# Fitting a minibinder to an HPr domain

A leucine near the start of a target helix lay at the centre of this site, flanked by other leucines and by charged residues. The target was an HPr domain-containing protein from Arthrobacter, possibly just one domain of it, and the binder was a helical minibinder of 91 residues.

Target sequence: MQPIVGHASGSGRRQDMVDEVVIGDPHGLHAALARRMADLVEGSGCDVRLHRSAEPQNAADAARLLDVLGLGLGAGETVLVTCSGPGAEGVLAGVVALLVATPPVT

Starting binder sequence: MSKKKKKKLKKEFKELLKALFSLPDDEDEEEIEYIVDDMYDEMMEMLEGGSSERLIKLFEKIFSSHAEDGDEEAVEILIERFRRLLEKLLQ

Computed backbone of the complex, before any changes:
Amino acid sequence: MQPIVGHASGSGRRQDMVDEVVIGDPHGLHAALARRMADLVEGSGCDVRLHRSAEPQNAADAARLLDVLGLGLGAGETVLVTCSGPGAEGVLAGVVALLVATPPVT
Amino acid sequence: MSKKKKKKLKKEFKELLKALFSLPDDEDEEEIEYIVDDMYDEMMEMLEGGSSERLIKLFEKIFSSHAEDGDEEAVEILIERFRRLLEKLLQ
């Protein structure tokens, strides 16, 4: 799977990256998964936000565990991930890979 | 409020959060504790920067997301315990 739509196409104005992700974990975006995402994002220097497509005004900071859990995202639900900052393409790809993954054993 | 009382209240909060998150058996106690510590720190940061009502609404969403259909009474019990803990923290 690769990022689509929202790839940085504007000429040099900002580095906002956007992707749409379907949650692969059968337990949804649960506390352990949210903590792993927060660890990834906190070390990145990027501003990463998650929101439901119907509620773009209700975005959660991916580095804040409680805000992410408050989205209530279950298995198979779709979330939009935005990422801005240095190396945003790589950071977004890492977050997408984490969220789409289905754990091998539960 | 004394240092001893604050430490006891943090322990009660962590036990409440552990009861909420029944993680798979391969999650060890240290990782669960780390997750709960992280949540506690975020909660305290929100209390410093805002009203406790915003925090209560956020936890209502979290508790409701983990409830199965027909388990609304369990959610209300957890919310009430959380309210009581916040009241003690804010005295």
């Amino acid at each position: 799977m690769q990022p689509i739509v929202g790839h940085a196409s504007g000429s040099g104005r900002r580095q906002d990256m956007v992707d749409e992700v379907v949650i692969g974990d059968p337990h949804g975006l649960h506390a352990a998964l949210a903590r792993r995402m927060a660890d990834l994002v906190e070390g990145s220097g990027c501003d990463v936000r998650l929101h439901r497509s119907a509620e773009p005004q209700n975005a959660a900071d991916a580095a804040r565990l409680l805000d992410v859990l408050g989205l209530g995202l279950g298995a198979g639900e779709t979330v939009l991930v935005t990422c801005s900052g240095p190396g945003a393409e790589g950071v977004l790809a890492g977050v997408v890979a984490l969220l789409v993954a289905t754990p091998p054993v539960t | 409020m004394s240092k001893k009382k604050k430490k006891k209240l943090k322990k009660e909060f962590k036990e409440l959060l552990k009861a909420l998150f029944s993680l798979p058996d391969d999650e060890d106690e240290e990782e669960i504790e780390y997750i709960v510590d992280d949540m506690y720190d975020e909660m305290m940061e929100m209390l410093e920067g805002g009203s406790s009502e915003r925090l209560i609404k956020l936890f209502e969403k979290i508790f409701s997301s983990h409830a199965e259909d027909g388990d609304e009474e369990a959610v209300e019990i957890l919310i009430e315990r959380f309210r009581r803990l916040l009241e003690k923290l804010l005295q």

All structures and binding outcomes here were computed, and none was measured.

The central leucine was target L66, initially covered by binder M39, E42, L58 and F59. Binder E42 also hydrogen-bonded to the backbone of target L65 and L66, while binder E45 formed a salt bridge with target R64. Nearby, binder I62 met target L69, and binder F21, Y34 and I35 covered the patch formed by target A31, A32 and R35.

Every edit was to the binder. Each variant was built on and compared with the current lead, meaning the best design up to that point.

## Variant 1: D38I

D38I made predicted binding much stronger. In binder helix 2, the aspartate had only grazed target R35 and L65, whereas isoleucine packed against both. An arginine might seem to call for an acidic partner, but its side chain also has a hydrocarbon stem. That stem and the leucine probably offered a surface better suited to a nonpolar group. This variant became the current lead.

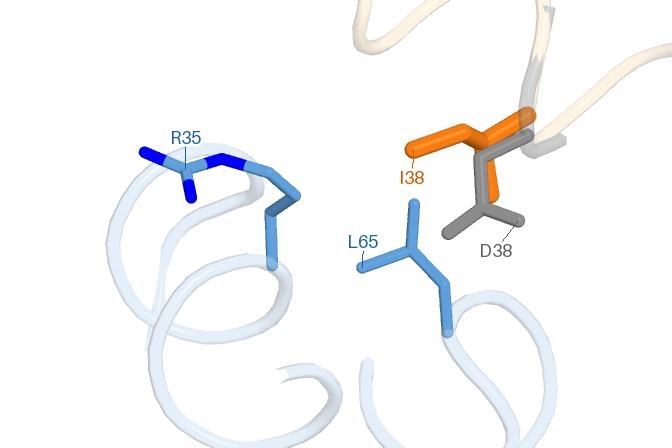
D38I beside target R35 and L65, with the old side chain in gray, the new one in orange and target residues in blue. Dashes in these pictures mark polar contacts in a single prediction; the text counts only contacts that most of the models share.

## Variant 2: Y34D and E42Q

With Y34D and E42Q, computed binding fell sharply. Both lay in binder helix 2. The tyrosine had rested on target R35, which the short aspartate hardly reached. Glutamine at binder position 42 kept the backbone hydrogen bonds but no longer packed against target L65. The pair could not show how much each edit cost, and the lead stayed as it was.

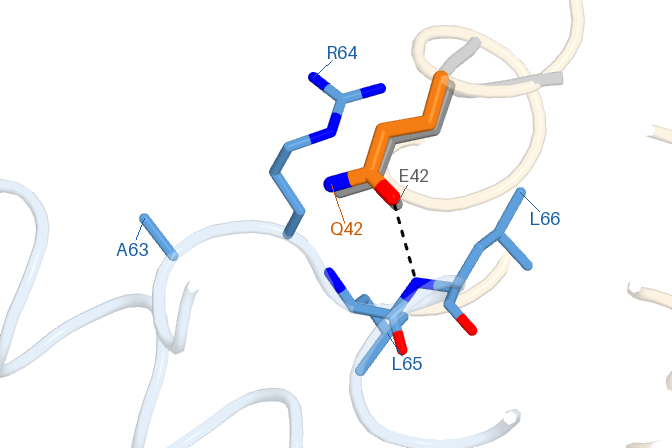
E42Q with target A63, R64, L65 and L66.

## Variant 3: H66Q

H66Q weakened predicted binding. This histidine in binder helix 3 had only brushed target L69, and glutamine made no lasting contact. Binder S65 also came away from target G72, although binder Y34 gained a hydrogen bond to target D39. The histidine may have helped seat this part of the helix, but its own slight contact explained little.

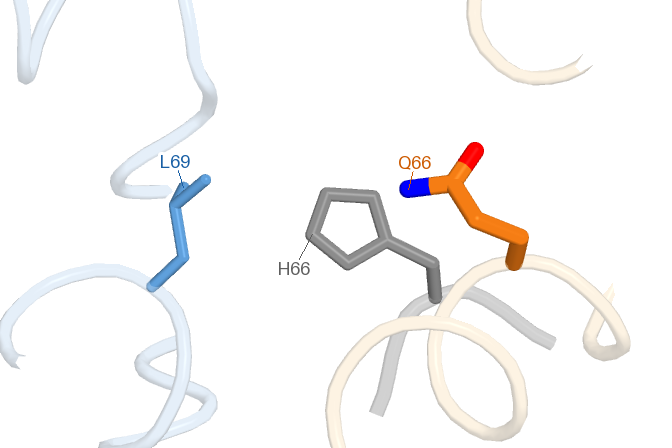
H66Q near target L69.

## Variant 4: E42Q and H66Q

Combining E42Q with H66Q lowered computed binding. Binder Q42 held the backbone hydrogen bonds while giving up packing on target L65, and binder Q66 lost the histidine's light touch on target L69. Since H66Q was already unfavorable alone, this pair said little about E42Q.

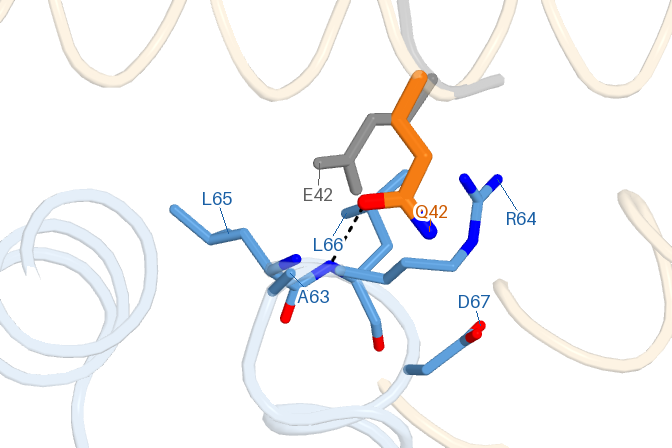
E42Q with target residues A63 through D67.

## Variant 5: D25E and M43A

Predicted binding was far weaker with D25E and M43A. Binder loop position 25 had no steady target contact with either acid, and position 43 in helix 2 only skimmed target L66 as methionine or alanine. Binder S65 lost its contact with target G72. These changes did not account for so large a drop. Removing the methionine might have loosened the binder's own packing, but neither edit was tried alone.

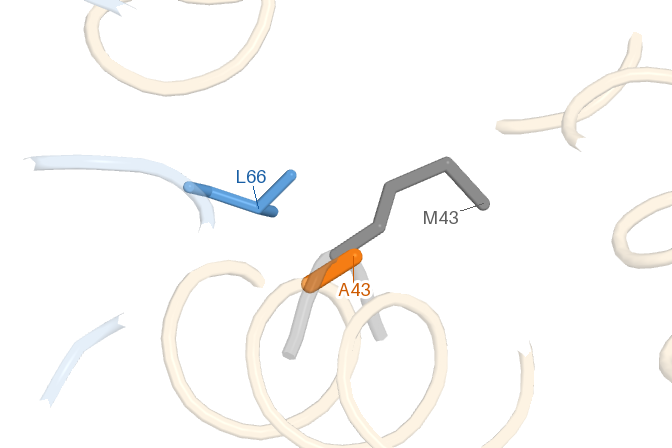
M43A near target L66.

## Variant 6: E42Q

E42Q alone sent computed binding down. The glutamine still packed on target R64, L65 and L66, kept the backbone hydrogen bonds and added another to target A63. Elsewhere, binder S65 left target G72.

Charge was a plausible explanation. Target L65 and L66 begin a helix, where exposed backbone NH groups tend to favor a carboxylate, and the positive target R64 lies alongside. A neutral amide can make similar hydrogen bonds without the same electrostatic attraction.

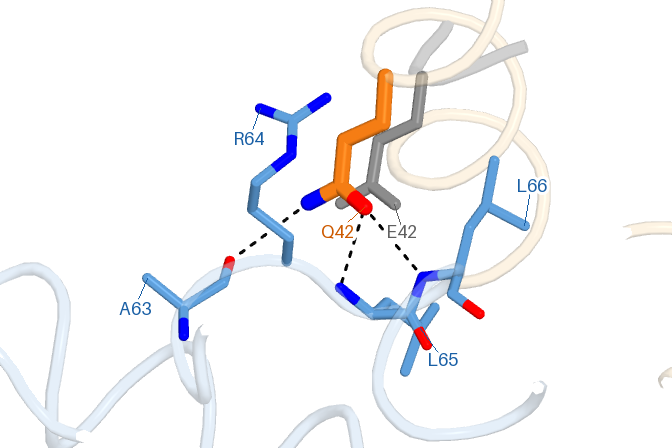
E42Q beside target A63, R64, L65 and L66.

## Variant 7: K61V and S65T

K61V with S65T raised computed binding. In binder helix 3, the lysine had lightly touched target N58 and G70, while valine settled onto G70. Threonine kept the serine's packing on target G72. Binder L58 also gained contact with target G70, and binder L23 with target H27.

Glycines leave the backbone accessible, so compact, branched side chains may have fitted closely here. The gain could not be divided between the edits. Both joined D38I in the current lead.

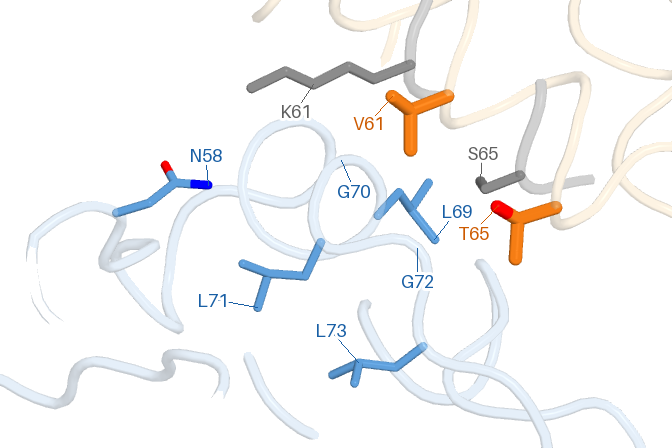
K61V and S65T with target N58 and residues L69 through L73.

## Variant 8: E42Q and H66Q

On the new lead, E42Q plus H66Q gave weaker predicted binding. Binder Q42 again lost packing on target L65. Binder H66 had lain loosely against target H27, L29, H30, L69, G72 and L73, whereas glutamine packed only on H30. Binder I62 also lost target G70. The edits to helix 3 had evidently not made this pair tolerable.

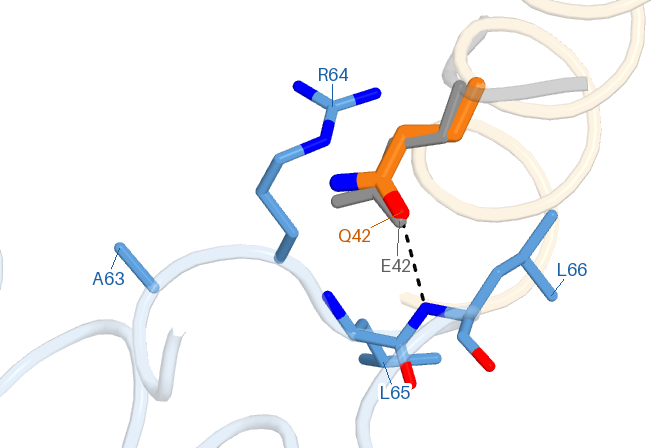
E42Q alongside target A63, R64, L65 and L66.

## Variant 9: R81K

R81K left computed binding about the same. Neither residue at this position in binder helix 4 made steady contact with the target, and the positive charge was preserved. Binder I38 lost its packing on target L65 without an evident penalty. The edit was not carried forward.

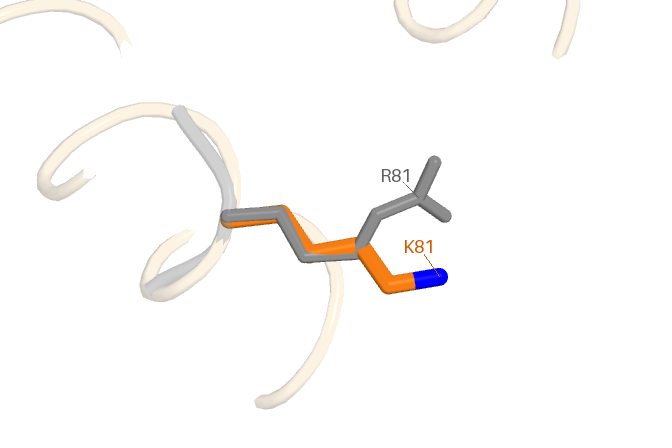
R81K, with no target residue close enough to draw.

## Variant 10: M39L

Computed binding went down with M39L. Like the methionine in binder helix 2, leucine packed on target L65 and L66, and it also reached target L69. Binder I35 gained target A31, while binder L23 lost target H27. The added contacts thus brought no benefit overall. Flexible, unbranched methionine may have fitted the target leucines in a way that let the rest of the binder sit better.

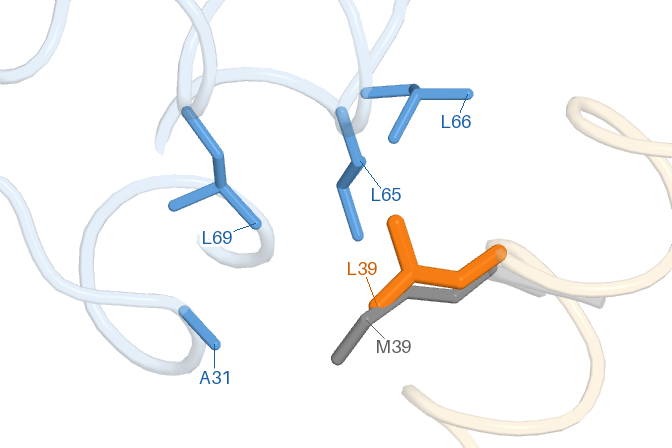
M39L among target A31, L65, L66 and L69.

## Variant 11: M39L and H66Q

M39L together with H66Q reduced predicted binding. Binder L39 again reached target L69, while binder Q66 retained none of the histidine's light contacts. Binder F21 gained target L69 and binder I35 gained target A31, but binder L23 and T65 lost target H27 and G72, respectively. The binder appeared to trade contacts with the target's loops for contacts with its helices, at a net cost.

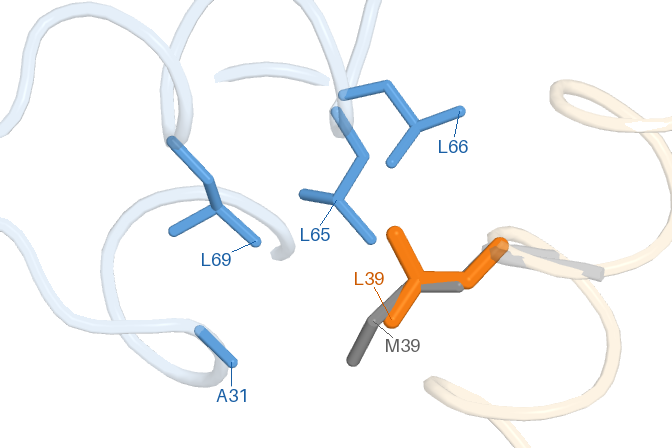
M39L with target A31, L65, L66 and L69.

## Variant 12: H66Q

Predicted binding was weaker when H66Q alone was made on the current lead. Glutamine packed on target H30 and L69, replacing the histidine's wider, lighter touch. Binder L23 lost target H27, and binder I62 lost target G70. Glutamine had now fared worse both with and without contacts of its own, suggesting that the histidine ring helped its neighbors sit against the target.

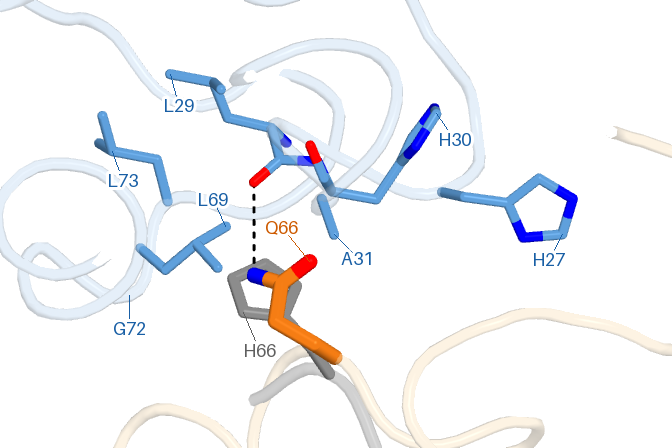
H66Q with target H27, L29, H30, A31, L69, G72 and L73.

## Variant 13: E27M

E27M made little difference to computed binding. At this binder loop position, glutamate and methionine both packed on target A32, although binder I38 lost target L65 in the variant. The small alanine probably needed only a stretch of hydrocarbon to lean on, which either side chain could supply. The lead kept its glutamate.

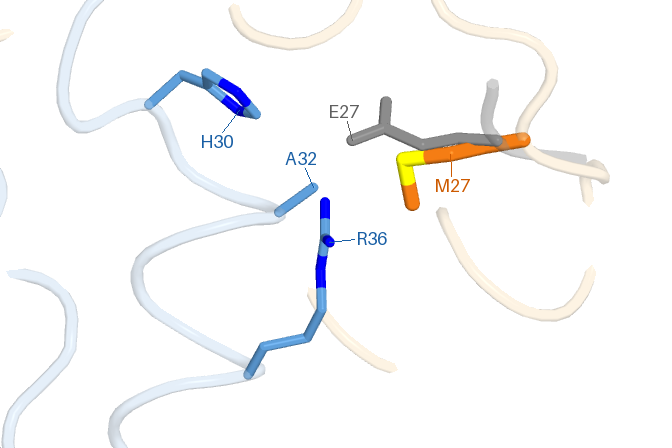
E27M near target H30, A32 and R36.

## Variant 14: E27Y and E42D

E27Y with E42D made predicted binding much weaker. Binder Y27 kept target A32 and also reached target R36. Binder D42 packed only on target L66, losing target R64, L65 and the backbone hydrogen bonds, and binder I38 lost target L65 too. Aspartate has glutamate's charge but is one carbon shorter, so inadequate reach was a likely cause. A cost from the tyrosine could not be excluded.

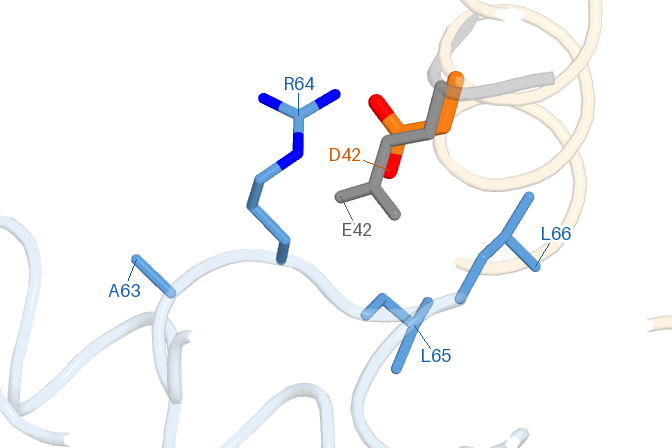
E42D beside target A63, R64, L65 and L66.

## Variant 15: Y34D

With Y34D alone, predicted binding was essentially unchanged. The tyrosine's packing on target R35 disappeared, and aspartate made no steady contact in its place. The ring therefore seemed dispensable in this lead, perhaps because binder I35 and I38 also covered that arginine. The earlier steep loss with Y34D and E42Q, on a different lead, could not simply be blamed on removing the ring. The edit was not retained.

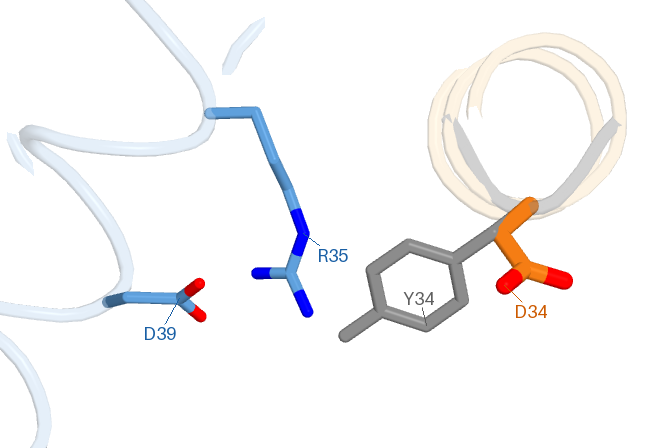
Y34D near target R35 and D39.

## Variant 16: L55V

Computed binding held roughly steady with L55V. Neither side chain at this position in binder helix 3 had a lasting target contact, and the smaller nonpolar residue appeared to be tolerated. Binder I62 lost target G70, so that loss alone was unlikely to explain the declines in other variants. The lead was unchanged.

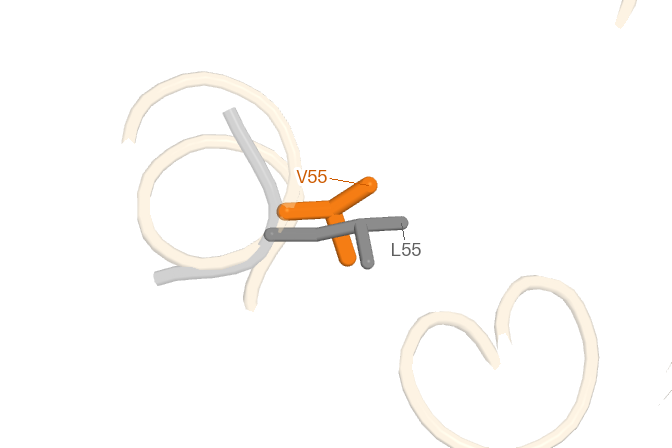
L55V, with no target residue near enough to show.

## Variant 17: R54I and H66E

R54I and H66E drove computed binding far down. In binder helix 3, isoleucine could not replace the arginine's salt bridge with target D67. Binder E66 packed on target H30 and hydrogen-bonded to the backbone of target A31, in place of the histidine's diffuse contacts. Binder I35 and M39 gained target A31 and L69, while binder L23 and I62 lost target H27 and G70. Losing the salt bridge and losing the ring could each have contributed.

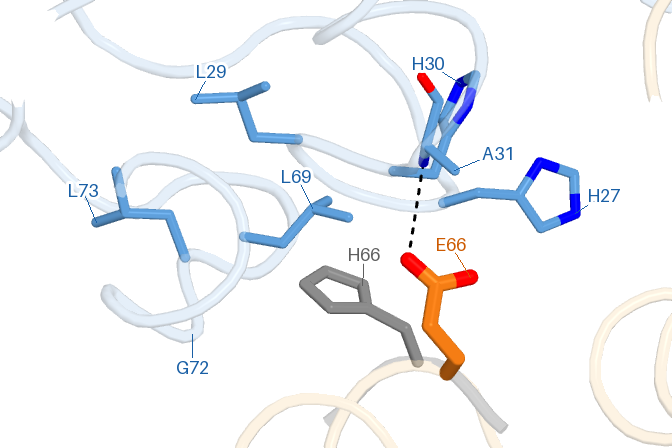
H66E with target H27, L29, H30, A31, L69, G72 and L73.

## Variant 18: S51Q

S51Q had no appreciable effect on predicted binding. This binder loop position made no steady target contact before or after, so the longer polar side chain presumably stayed in solvent. It was not adopted.

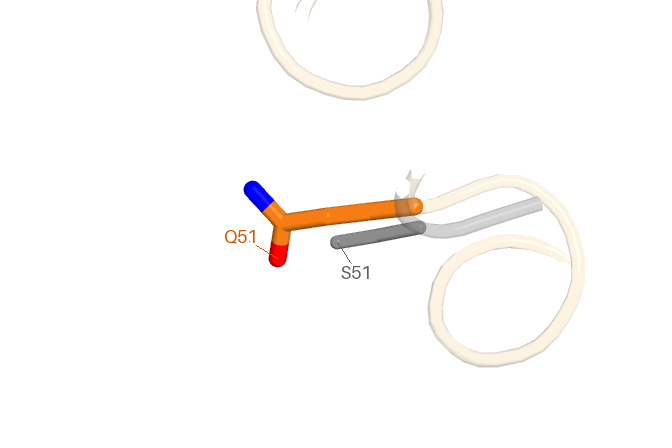
S51Q, with no target residue within drawing range.

## Variant 19: E27L and T65N

Predicted binding dropped steeply with E27L and T65N. Binder L27 preserved the packing on target A32. Binder T65 had sat against target G72, but asparagine only grazed G72 and L73, and binder I62 lost target G70. Given the earlier tolerance of methionine at binder position 27, a poor fit of the amide against the target loop was the likelier cause, though neither edit was isolated.

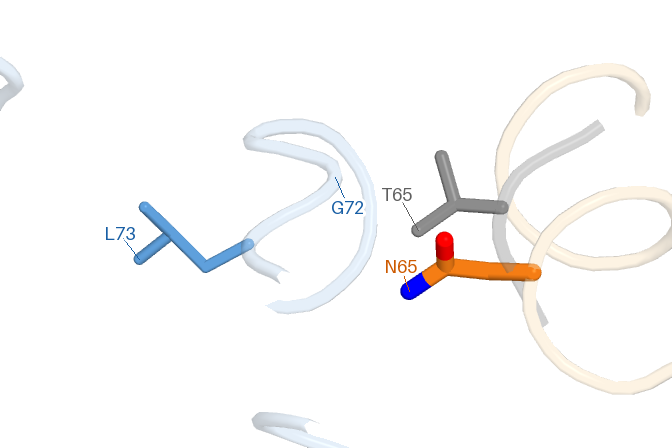
T65N near target G72 and L73.

## The final design

The best design overall was variant 7, carrying D38I, K61V and S65T. Its predicted binding was much stronger than that of the starting binder, and its interface was modelled with confidence.

Final binder sequence: MSKKKKKKLKKEFKELLKALFSLPDDEDEEEIEYIVDIMYDEMMEMLEGGSSERLIKLFEVIFSTHAEDGDEEAVEILIERFRRLLEKLLQ

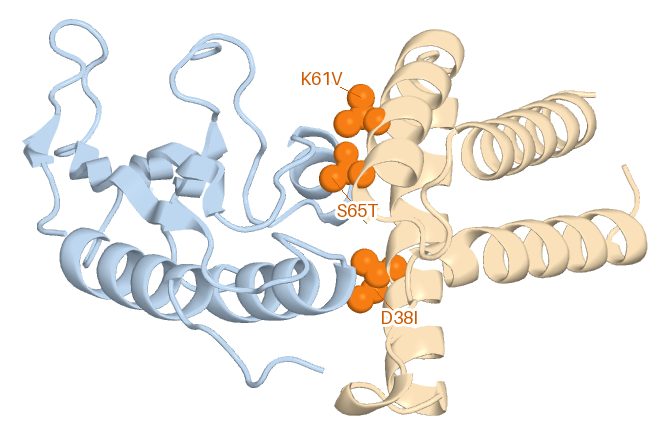
The final complex, with the target in pale blue, the binder in pale orange and the side chains changed from the start as orange spheres.

## What this target wants from a binder

The predictions favored nonpolar cover for target L65, L66 and L69, supplied by binder I38, M39, L58, F59 and I62. Isoleucine at binder position 38, spanning target R35 and L65, gave the clearest gain, and methionine was preferred to leucine at position 39.

At the start of that target helix, they favored glutamate at binder position 42, apparently for both charge and reach. Binder E45 and R54 supplied salt bridges to target R64 and D67, though neither was tested alone. Over target G70 and G72, the compact pair of binder V61 and T65 was favored, with histidine beside them at position 66.

The predictions argued against E42Q, H66Q and M39L, even where these added contacts. E42D, M43A, R54I, H66E and T65N called for caution, but each appeared only in a pair with much weaker computed binding. Binder positions 27, 34, 51, 55 and 81 each tolerated the substitution tried alone, without a predicted gain.